# Editing a minibinder against DNA topoisomerase IV

The target was DNA topoisomerase IV, possibly just one domain of it: MKKIVLLIPILLLFTACYSPQRDCVQFKTGSFQFESYLNGELVTSTFVRNDSIEIDRFQGKTDTSSVRWINDCEYIVKNLNPKNMAEEKPLHIKILTTDRNSYTFEYGLVGQTKKQKGSVTKID

The starting minibinder was: GRKLKKVVRIRVYYDPEKKEFVIRIREEKDGKVTEKEYDFKNLMNFFLGLGVIILEAADGDDAEIEKRPVKKKEGDLVLLQEIVIRVYED

Here is the predicted structure of the unmutated complex.
């Protein structure tokens, strides 16, 4: 009985030391994979981000956007070579959850309250 | 009963030669038709743009959204999805 009581506090210490944290800073730069579904099929692209630029690659084509972080977890992205008026609109990105190599995010037009969600995996 | 205010039909295509997504939008409201087309070379911009287009089309509180998976060649394009949004008056 006393030996079992001693083991319970030690086990609680291990659970208390494990606290998931949102760590957005690790995702400010690097190589990433964006995944989404279209018609039930997985569609993917890759992109590279540094302090100010994001370069997306999809099926051998590239596209470049500016990146401006407003805090550790939120940034504004704007396409630098927009094909149309919809691509000219800057988007607000907010990282919602993180783990060791991935994050979920929400996005929308700057100044709008309606949001959509996505996920990204760091591949480097 | 509910009165239909507008119908918005969104068709999502892929252009395999240009490797781009194309979104065609047809809105019918009060007997008038408007049409728009956007093309996207960036996958994230395509999904963000499609999301914004759907949200703007469903601008009323009483909207029905129907998504139809399709895979059909139409000329040089492949139709991948049709989205029909019906908006009703309160």
């Amino acid at each position: 009985m006393k030996k079992i009581v001693l083991l319970i506090p030690i086990l609680l210490l291990f659970t208390a030391c494990y606290s998931p944290q949102r760590d957005c800073v690790q995702f400010k730069t690097g190589s990433f994979q964006f995944e989404s579904y279209l018609n039930g099929e997985l569609v993917t692209s890759t992109f590279v981000r540094n302090d100010s630029i994001e370069i997306d690659r999809f099926q051998g084509k590239t596209d470049t956007s500016s990146v401006r972080w407003i805090n550790d977890c939120e940034y504004i992205v704007k396409n630098l070579n927009p094909k149309n008026m919809a691509e000219e609109k800057p988007l607000h990105i907010k990282i919602l959850t993180t783990d060791r190599n991935s994050y979920t995010f929400e996005y929308g037009l700057v100044g709008q309250t309606k949001k959509q969600k996505g996920s990204v995996t760091k591949i480097d | 009963g509910r009165k239909l205010k507008k119908v918005v039909r969104i068709r999502v295509y892929y252009d395999p030669e240009k490797k781009e997504f194309v979104i065609r939008i047809r809105e019918e409201k009060d007997g008038k038709v408007t049409e728009k087309e956007y093309d996207f070379k960036n996958l994230m911009n395509f999904f963000l743009g499609l999301g914004v287009i759907i949200l703007e089309a469903a601008d009323g509180d009483d909207a029905e959204i129907e998504k139809r998976p399709v895979k059909k060649k139409e000329g040089d394009l492949v139709l991948l999805q049709e989205i029909v949004i019906r908006v009703y008056e309160d």

All structures here came from models, and every effect on binding was predicted by assessing those modelled interfaces, not measured.

1. We begin with Pro69Gln, in the binder's fourth strand, which had no appreciable predicted effect. Proline only grazed the target's Asn39, and glutamine did the same. The polar side chain found no new partner, and the starting design remained the parent.

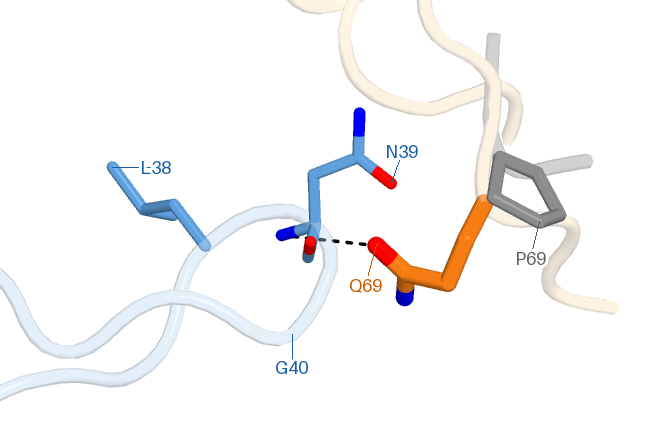
Binder edit Pro69Gln near target Leu38, Asn39 and Gly40, with the old side chain gray, the new one orange and target residues blue. In every panel, a dashed line is a polar contact in that particular model; only those that persist from model to model count as bonds in the text.

2. Asn42Pro, in the loop before the binder's first helix, was predicted to be neutral. Asparagine lay against target Asp56 and Asp63 and hydrogen-bonded to the latter. Proline gave up that bond but kept touching both and reached target Phe58. Elsewhere, binder Gln81 gained contact with target Leu38, while binder Leu43 left target Phe34. These trades may have cancelled, and the parent stayed.

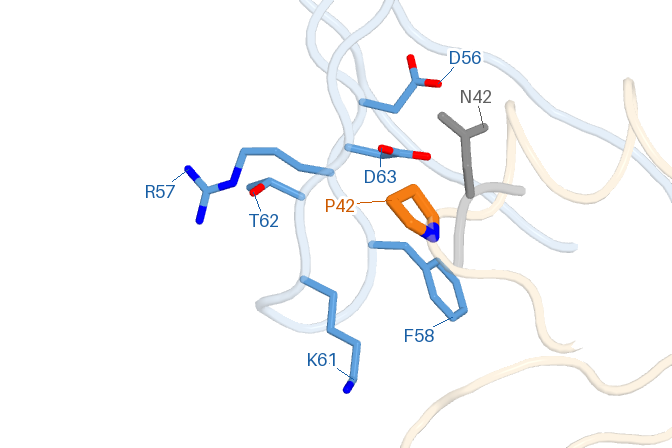
Binder edit Asn42Pro with target Asp56, Phe58, Lys61 and Asp63.

3. Reversing a charge in the third strand with Lys36Glu left predicted affinity about where it was. Neither residue made lasting contact with the target, which probably explains the indifference. Nearby, binder Tyr38 slipped away from target Ala86. The edit was not kept.

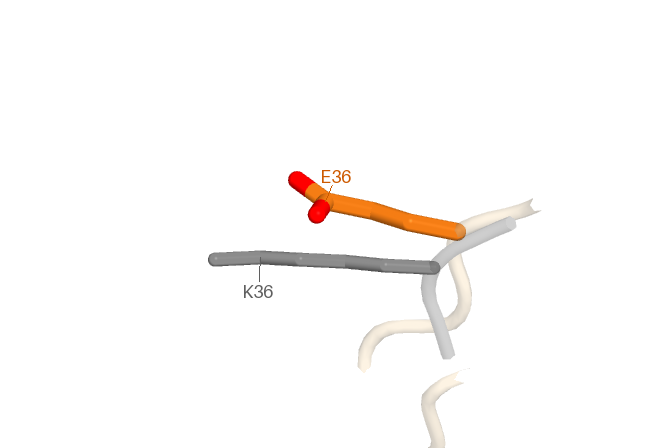
Binder edit Lys36Glu, with no target residue close enough to draw.

4. For Gln81Met, in the fifth strand, the predicted effect was negligible. Glutamine brushed target Leu38, whereas methionine settled against nothing on the target. A more hydrophobic side chain has little to offer unless it reaches a surface to cover, and the parent was unchanged.

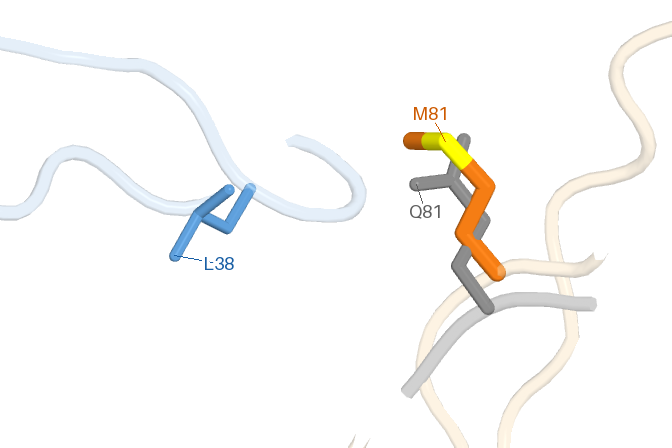
Binder edit Gln81Met beside target Leu38.

5. Next door, Leu80Ile was expected neither to enhance nor to reduce affinity. Leucine rested on target Leu38, and its backbone hydrogen-bonded to target Asn39. Isoleucine lost both interactions and merely skimmed Asn39. Those contacts were apparently dispensable, though leucine was retained.

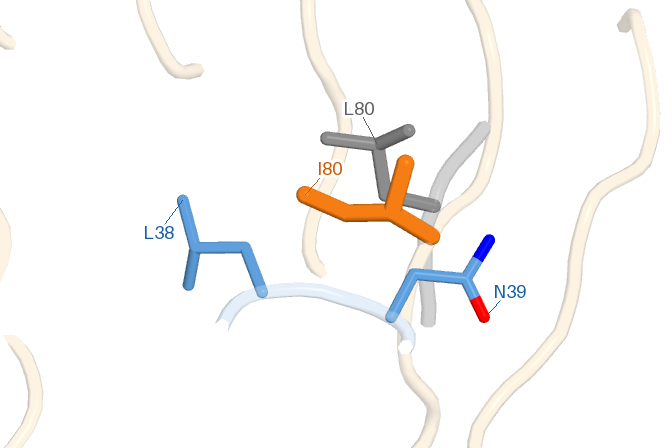
Binder edit Leu80Ile with target Leu38 and Asn39.

6. Lys19Thr, in the second strand, made little difference to predicted binding. Both the long, charged lysine and the short, neutral threonine leaned on target Gln59, suggesting that neither length nor charge mattered much here. The parent stood.

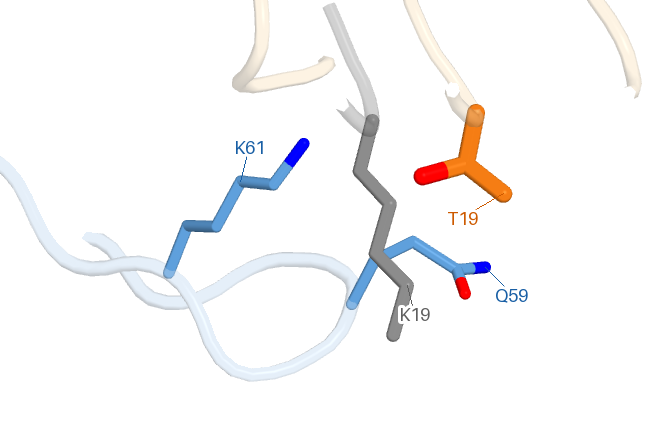
Binder edit Lys19Thr near target Gln59 and Lys61.

7. With Tyr38Gln, in the third strand, predicted affinity held level. The tyrosine spanned target Asn84 and Ala86, while glutamine reached only Asn84. Binder Asn42 also lost its packing against target Asp63. The aromatic ring seemed to contribute little, but the edit offered no advantage and was dropped.

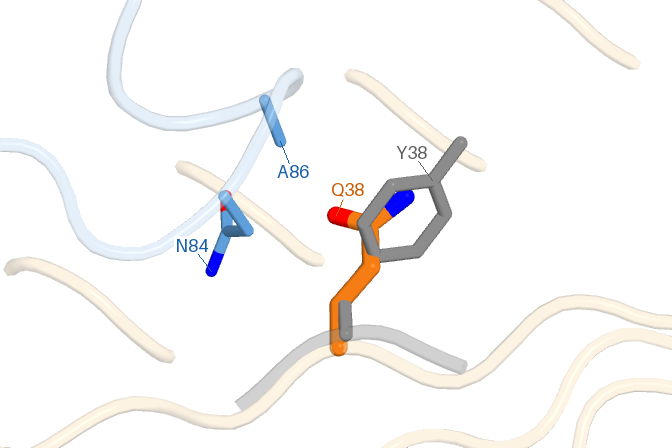
Binder edit Tyr38Gln with target Asn84 and Ala86.

8. This design combined Phe21Val in the second strand with Val70Ile in the fourth, and the net predicted effect was neutral. Phenylalanine bridged target Leu38 and Phe58; the smaller valine held only Phe58. Position 70 kept its hydrogen bond to target Asn39, which used the binder's backbone and so needed no particular side chain. Binder Lys41 lost contact with target Lys83. Neither edit was carried forward.

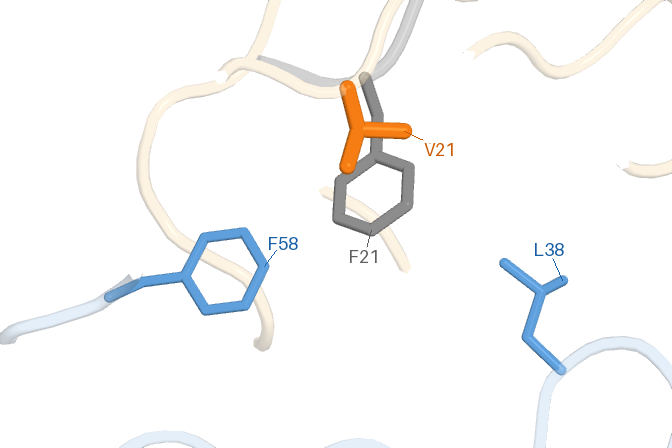
Binder edit Phe21Val with target Leu38 and Phe58.

9. Lys19Ser produced no clear shift in predicted affinity. Serine replaced lysine's packing against target Gln59 with a hydrogen bond, and binder Asn45 gained one to target Glu87. Exposed hydrogen bonds compete with water, which may be why they brought no benefit. The parent kept its lysine.

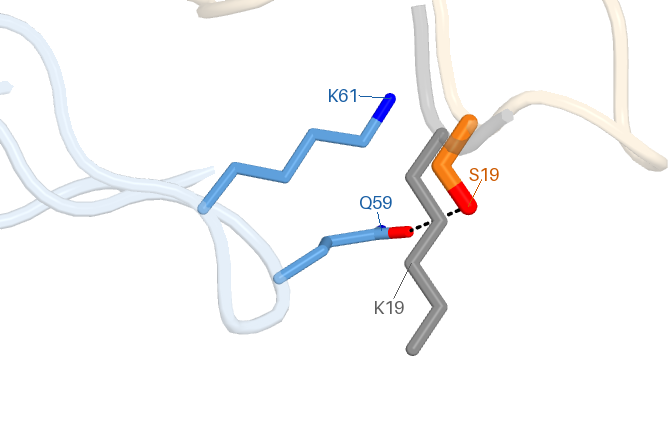
Binder edit Lys19Ser near target Gln59 and Lys61.

10. Asn42Pro together with Asn45Lys, in the first helix, was expected to bind much like the parent. Both asparagines had hydrogen-bonded to target Asp63. Proline now only brushed target Phe58, while lysine formed a salt bridge with target Asp56 and a hydrogen bond with target Ser65. However, binder Asp39 lost its salt bridge to target Lys83, and binder Leu43 left target Phe34. Lysine suited this acidic patch, but gains and losses seemed to balance, and the pair was set aside.

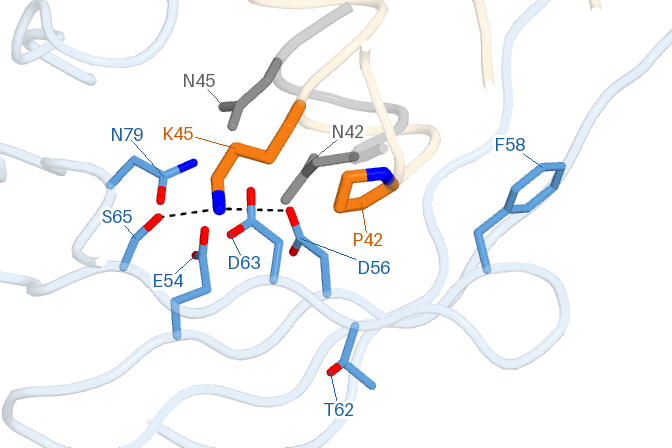
Binder edits Asn42Pro and Asn45Lys with target Glu54, Asp56, Phe58, Asp63 and Ser65.

11. The predicted effect of Phe21Ser was strongly negative. Phenylalanine had covered target Leu38 and Phe58, but with serine the binder could not be placed reliably, so there were no new contacts to interpret. Since valine was tolerated in design 8, the position probably needed hydrophobic character more than a ring, whether for the interface or for the binder's own fold. Phenylalanine stayed.

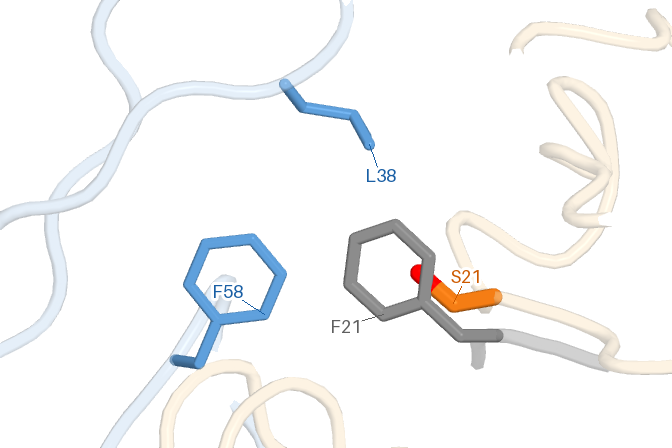
Binder edit Phe21Ser with target Leu38 and Phe58.

12. Leu43Gly, just before the first helix, was expected to enhance affinity. Leucine had lain across target Phe34, Val43, Thr44, Ser45 and Phe58, whereas glycine only grazed Ser45, Asp56 and Phe58. But look at its neighbour: the backbone of binder Met44 now hydrogen-bonded to target Ser45 and Asp56. Removing the side chain plausibly let the start of the helix settle closer. Binder Gln81 also gained contact with target Leu38, while binder Asp39 lost its salt bridge to target Lys83 and binder Asn42 its packing against target Asp63. This became the parent.

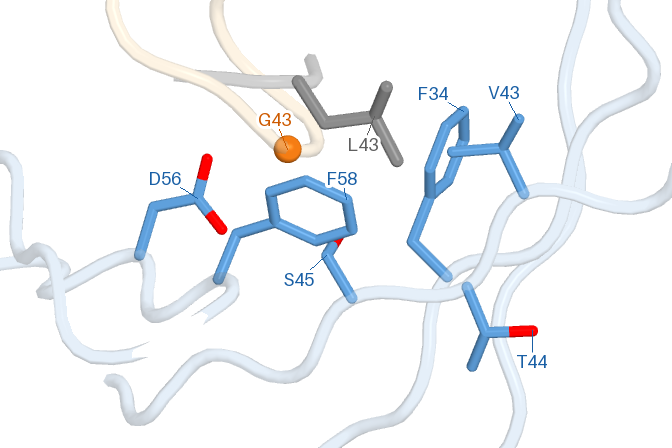
Binder edit Leu43Gly with target Phe34, Val43, Thr44, Ser45, Asp56 and Phe58.

13. For Gly49Trp, within the first helix, the predicted effect was positive. Glycine had made no sustained contact, while tryptophan reached target Ala86, Glu87, Lys89, Leu91 and Leu109. Its broad ring probably filled an empty space, covering the leucines and the nonpolar stems of the charged residues. Binder Lys41 also gained a hydrogen bond to the backbone of target Asn81, and the backbone of binder Leu48 gained one to target Tyr107. The new parent carried both Gly43 and Trp49.

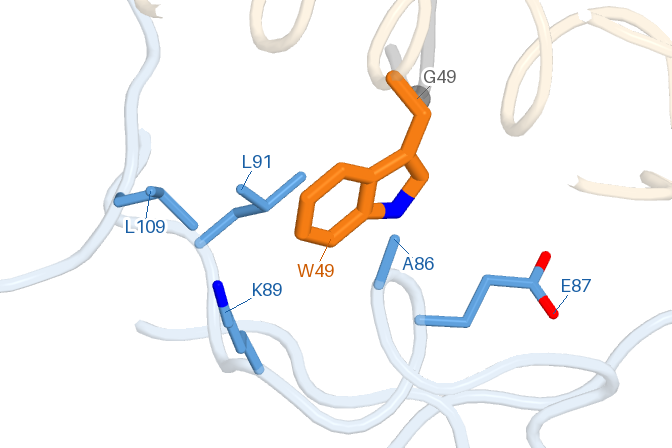
Binder edit Gly49Trp with target Ala86, Glu87, Lys89, Leu91 and Leu109.

14. Gly60Glu, in a loop after that helix, left predicted binding essentially unchanged. Glycine's backbone had hydrogen-bonded to target Lys114. Glutamate, despite its complementary charge, made only glancing contact with that lysine. The backbone of binder Asp59 took up the bond instead, perhaps compensating, and binder Asn42 gained a hydrogen bond to target Asp63. The edit was not adopted.

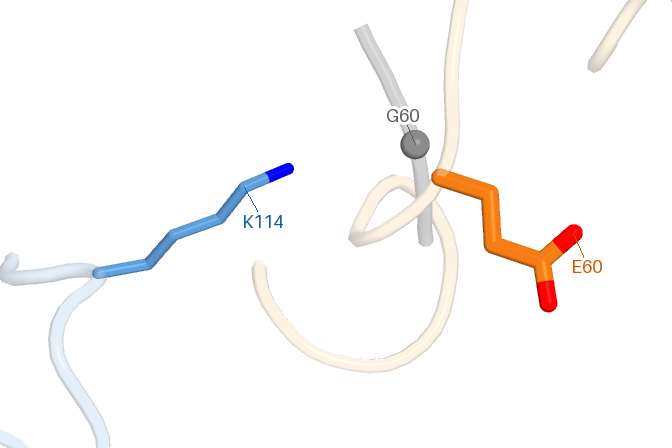
Binder edit Gly60Glu beside target Lys114.

15. Back in the first helix, Gly51Gln was expected to reduce affinity sharply. Glycine's backbone had hydrogen-bonded to target Gln116; glutamine instead pressed against Gln116 and target Tyr107. Although binder Asn42 gained a hydrogen bond to target Asp63, binder Asn45 lost its backbone bond to target Asp56 and its bond to target Glu87. The added bulk may have wedged the helix out of position, so the parent kept glycine.

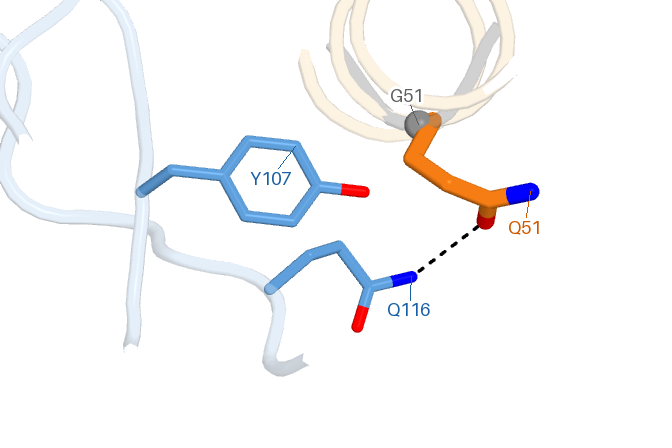
Binder edit Gly51Gln with target Tyr107 and Gln116.

16. Gly60Asp had no notable predicted effect. Aspartate lay against target Lys114 in place of glycine's backbone hydrogen bond, but formed no salt bridge. Binder Leu55 gained a backbone bond to Lys114 and binder Asn42 a bond to target Asp63, while binder Lys41 lost its bond to target Asn81. As with glutamate, a nearby opposite charge was not enough, and the parent remained.

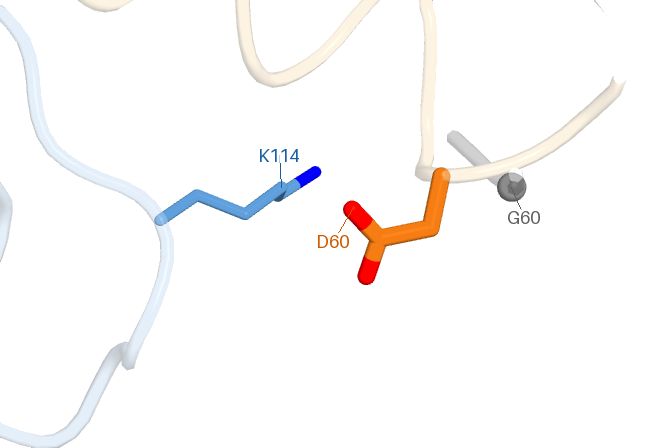
Binder edit Gly60Asp beside target Lys114.

17. Asn42Pro paired with Lys71Arg, in the fourth strand, had a positive predicted effect. Asparagine had touched target Asp56 and Asp63 and hydrogen-bonded to the Asp56 backbone; proline instead sat against target Phe58 and Lys61. Arginine gave up lysine's salt bridge to target Glu41 and only skimmed target Asn39. Binder Phe40 gained contact with target Asn84, but binder Glu20, Phe21 and Leu80 lost interactions with target Lys61, Phe58 and Asn39, respectively. The contacts did not readily explain the gain. Proline might have stiffened the loop beside the new Gly43, but neither edit was tested alone on this parent, so neither can take the credit. Both were carried forward.

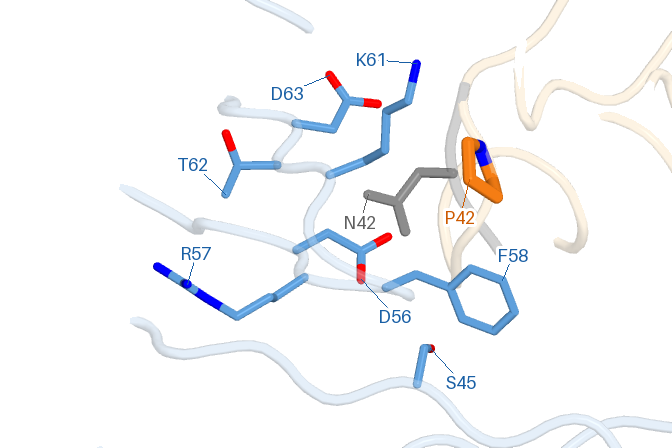
Binder edit Asn42Pro with target Ser45, Asp56, Phe58, Lys61 and Asp63.

18. Phe40Tyr, in the third strand, had a large negative predicted effect. Phenylalanine nestled against target Asn84 and Glu87. Tyrosine kept only Glu87, and binder Asn45 lost its hydrogen bond to that same residue. The added hydroxyl may have crowded a snug site or been buried without a partner. The parent was retained.

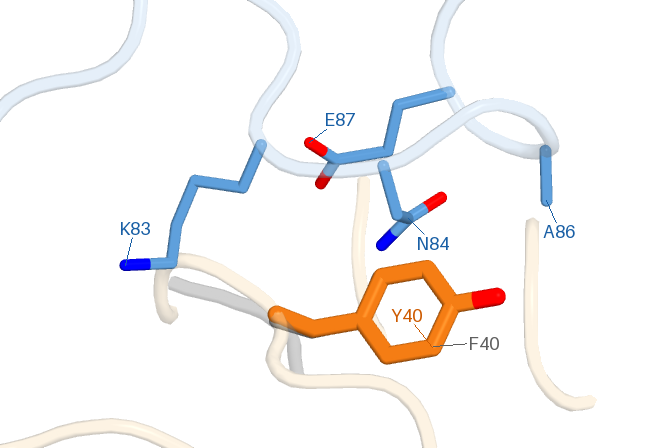
Binder edit Phe40Tyr with target Lys83, Asn84, Ala86 and Glu87.

The best overall was design 17, carrying Asn42Pro, Leu43Gly, Gly49Trp and Lys71Arg. Its interface was modelled with confidence, and it was expected to bind far better than the starting design.

Its sequence was: GRKLKKVVRIRVYYDPEKKEFVIRIREEKDGKVTEKEYDFKPGMNFFLWLGVIILEAADGDDAEIEKRPVRKKEGDLVLLQEIVIRVYED

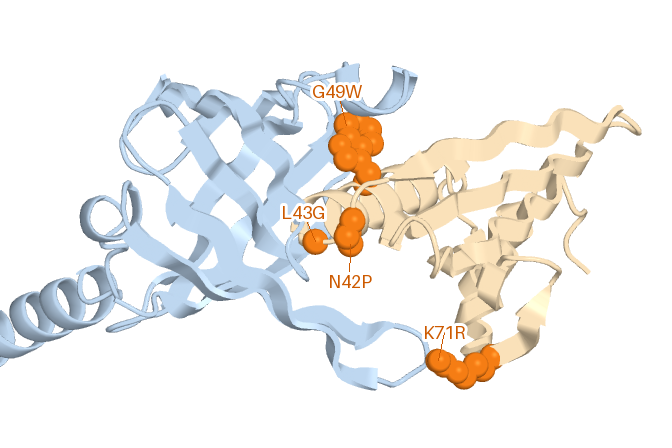
The whole final complex, with the target pale blue, the binder pale orange and side chains that differ from the start as orange spheres.

So what did this target want? The predictions favored a closely seated first helix, with a large aromatic residue at binder position 49 reaching target Leu91 and Leu109, and glycines at 43 and 51, where backbone hydrogen bonds formed at or beside each site. Binder Met44 and Phe47 covered target Phe34, while binder Leu48 and Val52 met target Tyr107, although none of these was varied. Binder Asn45 supplied hydrogen bonds to target Asp56, Asp63 and Glu87.

Beyond the helix, the predictions favored phenylalanine at binder position 40 and a hydrophobic residue at 21, near target Leu38. Pro42 and Arg71 were favored only as a pair, with Gly43 and Trp49 already present. The edits tried at binder positions 19, 36, 38, 60, 69, 80 and 81 made little predicted difference. The predictions argued against a small polar residue at 21, an added hydroxyl at 40 and a bulky side chain at 51.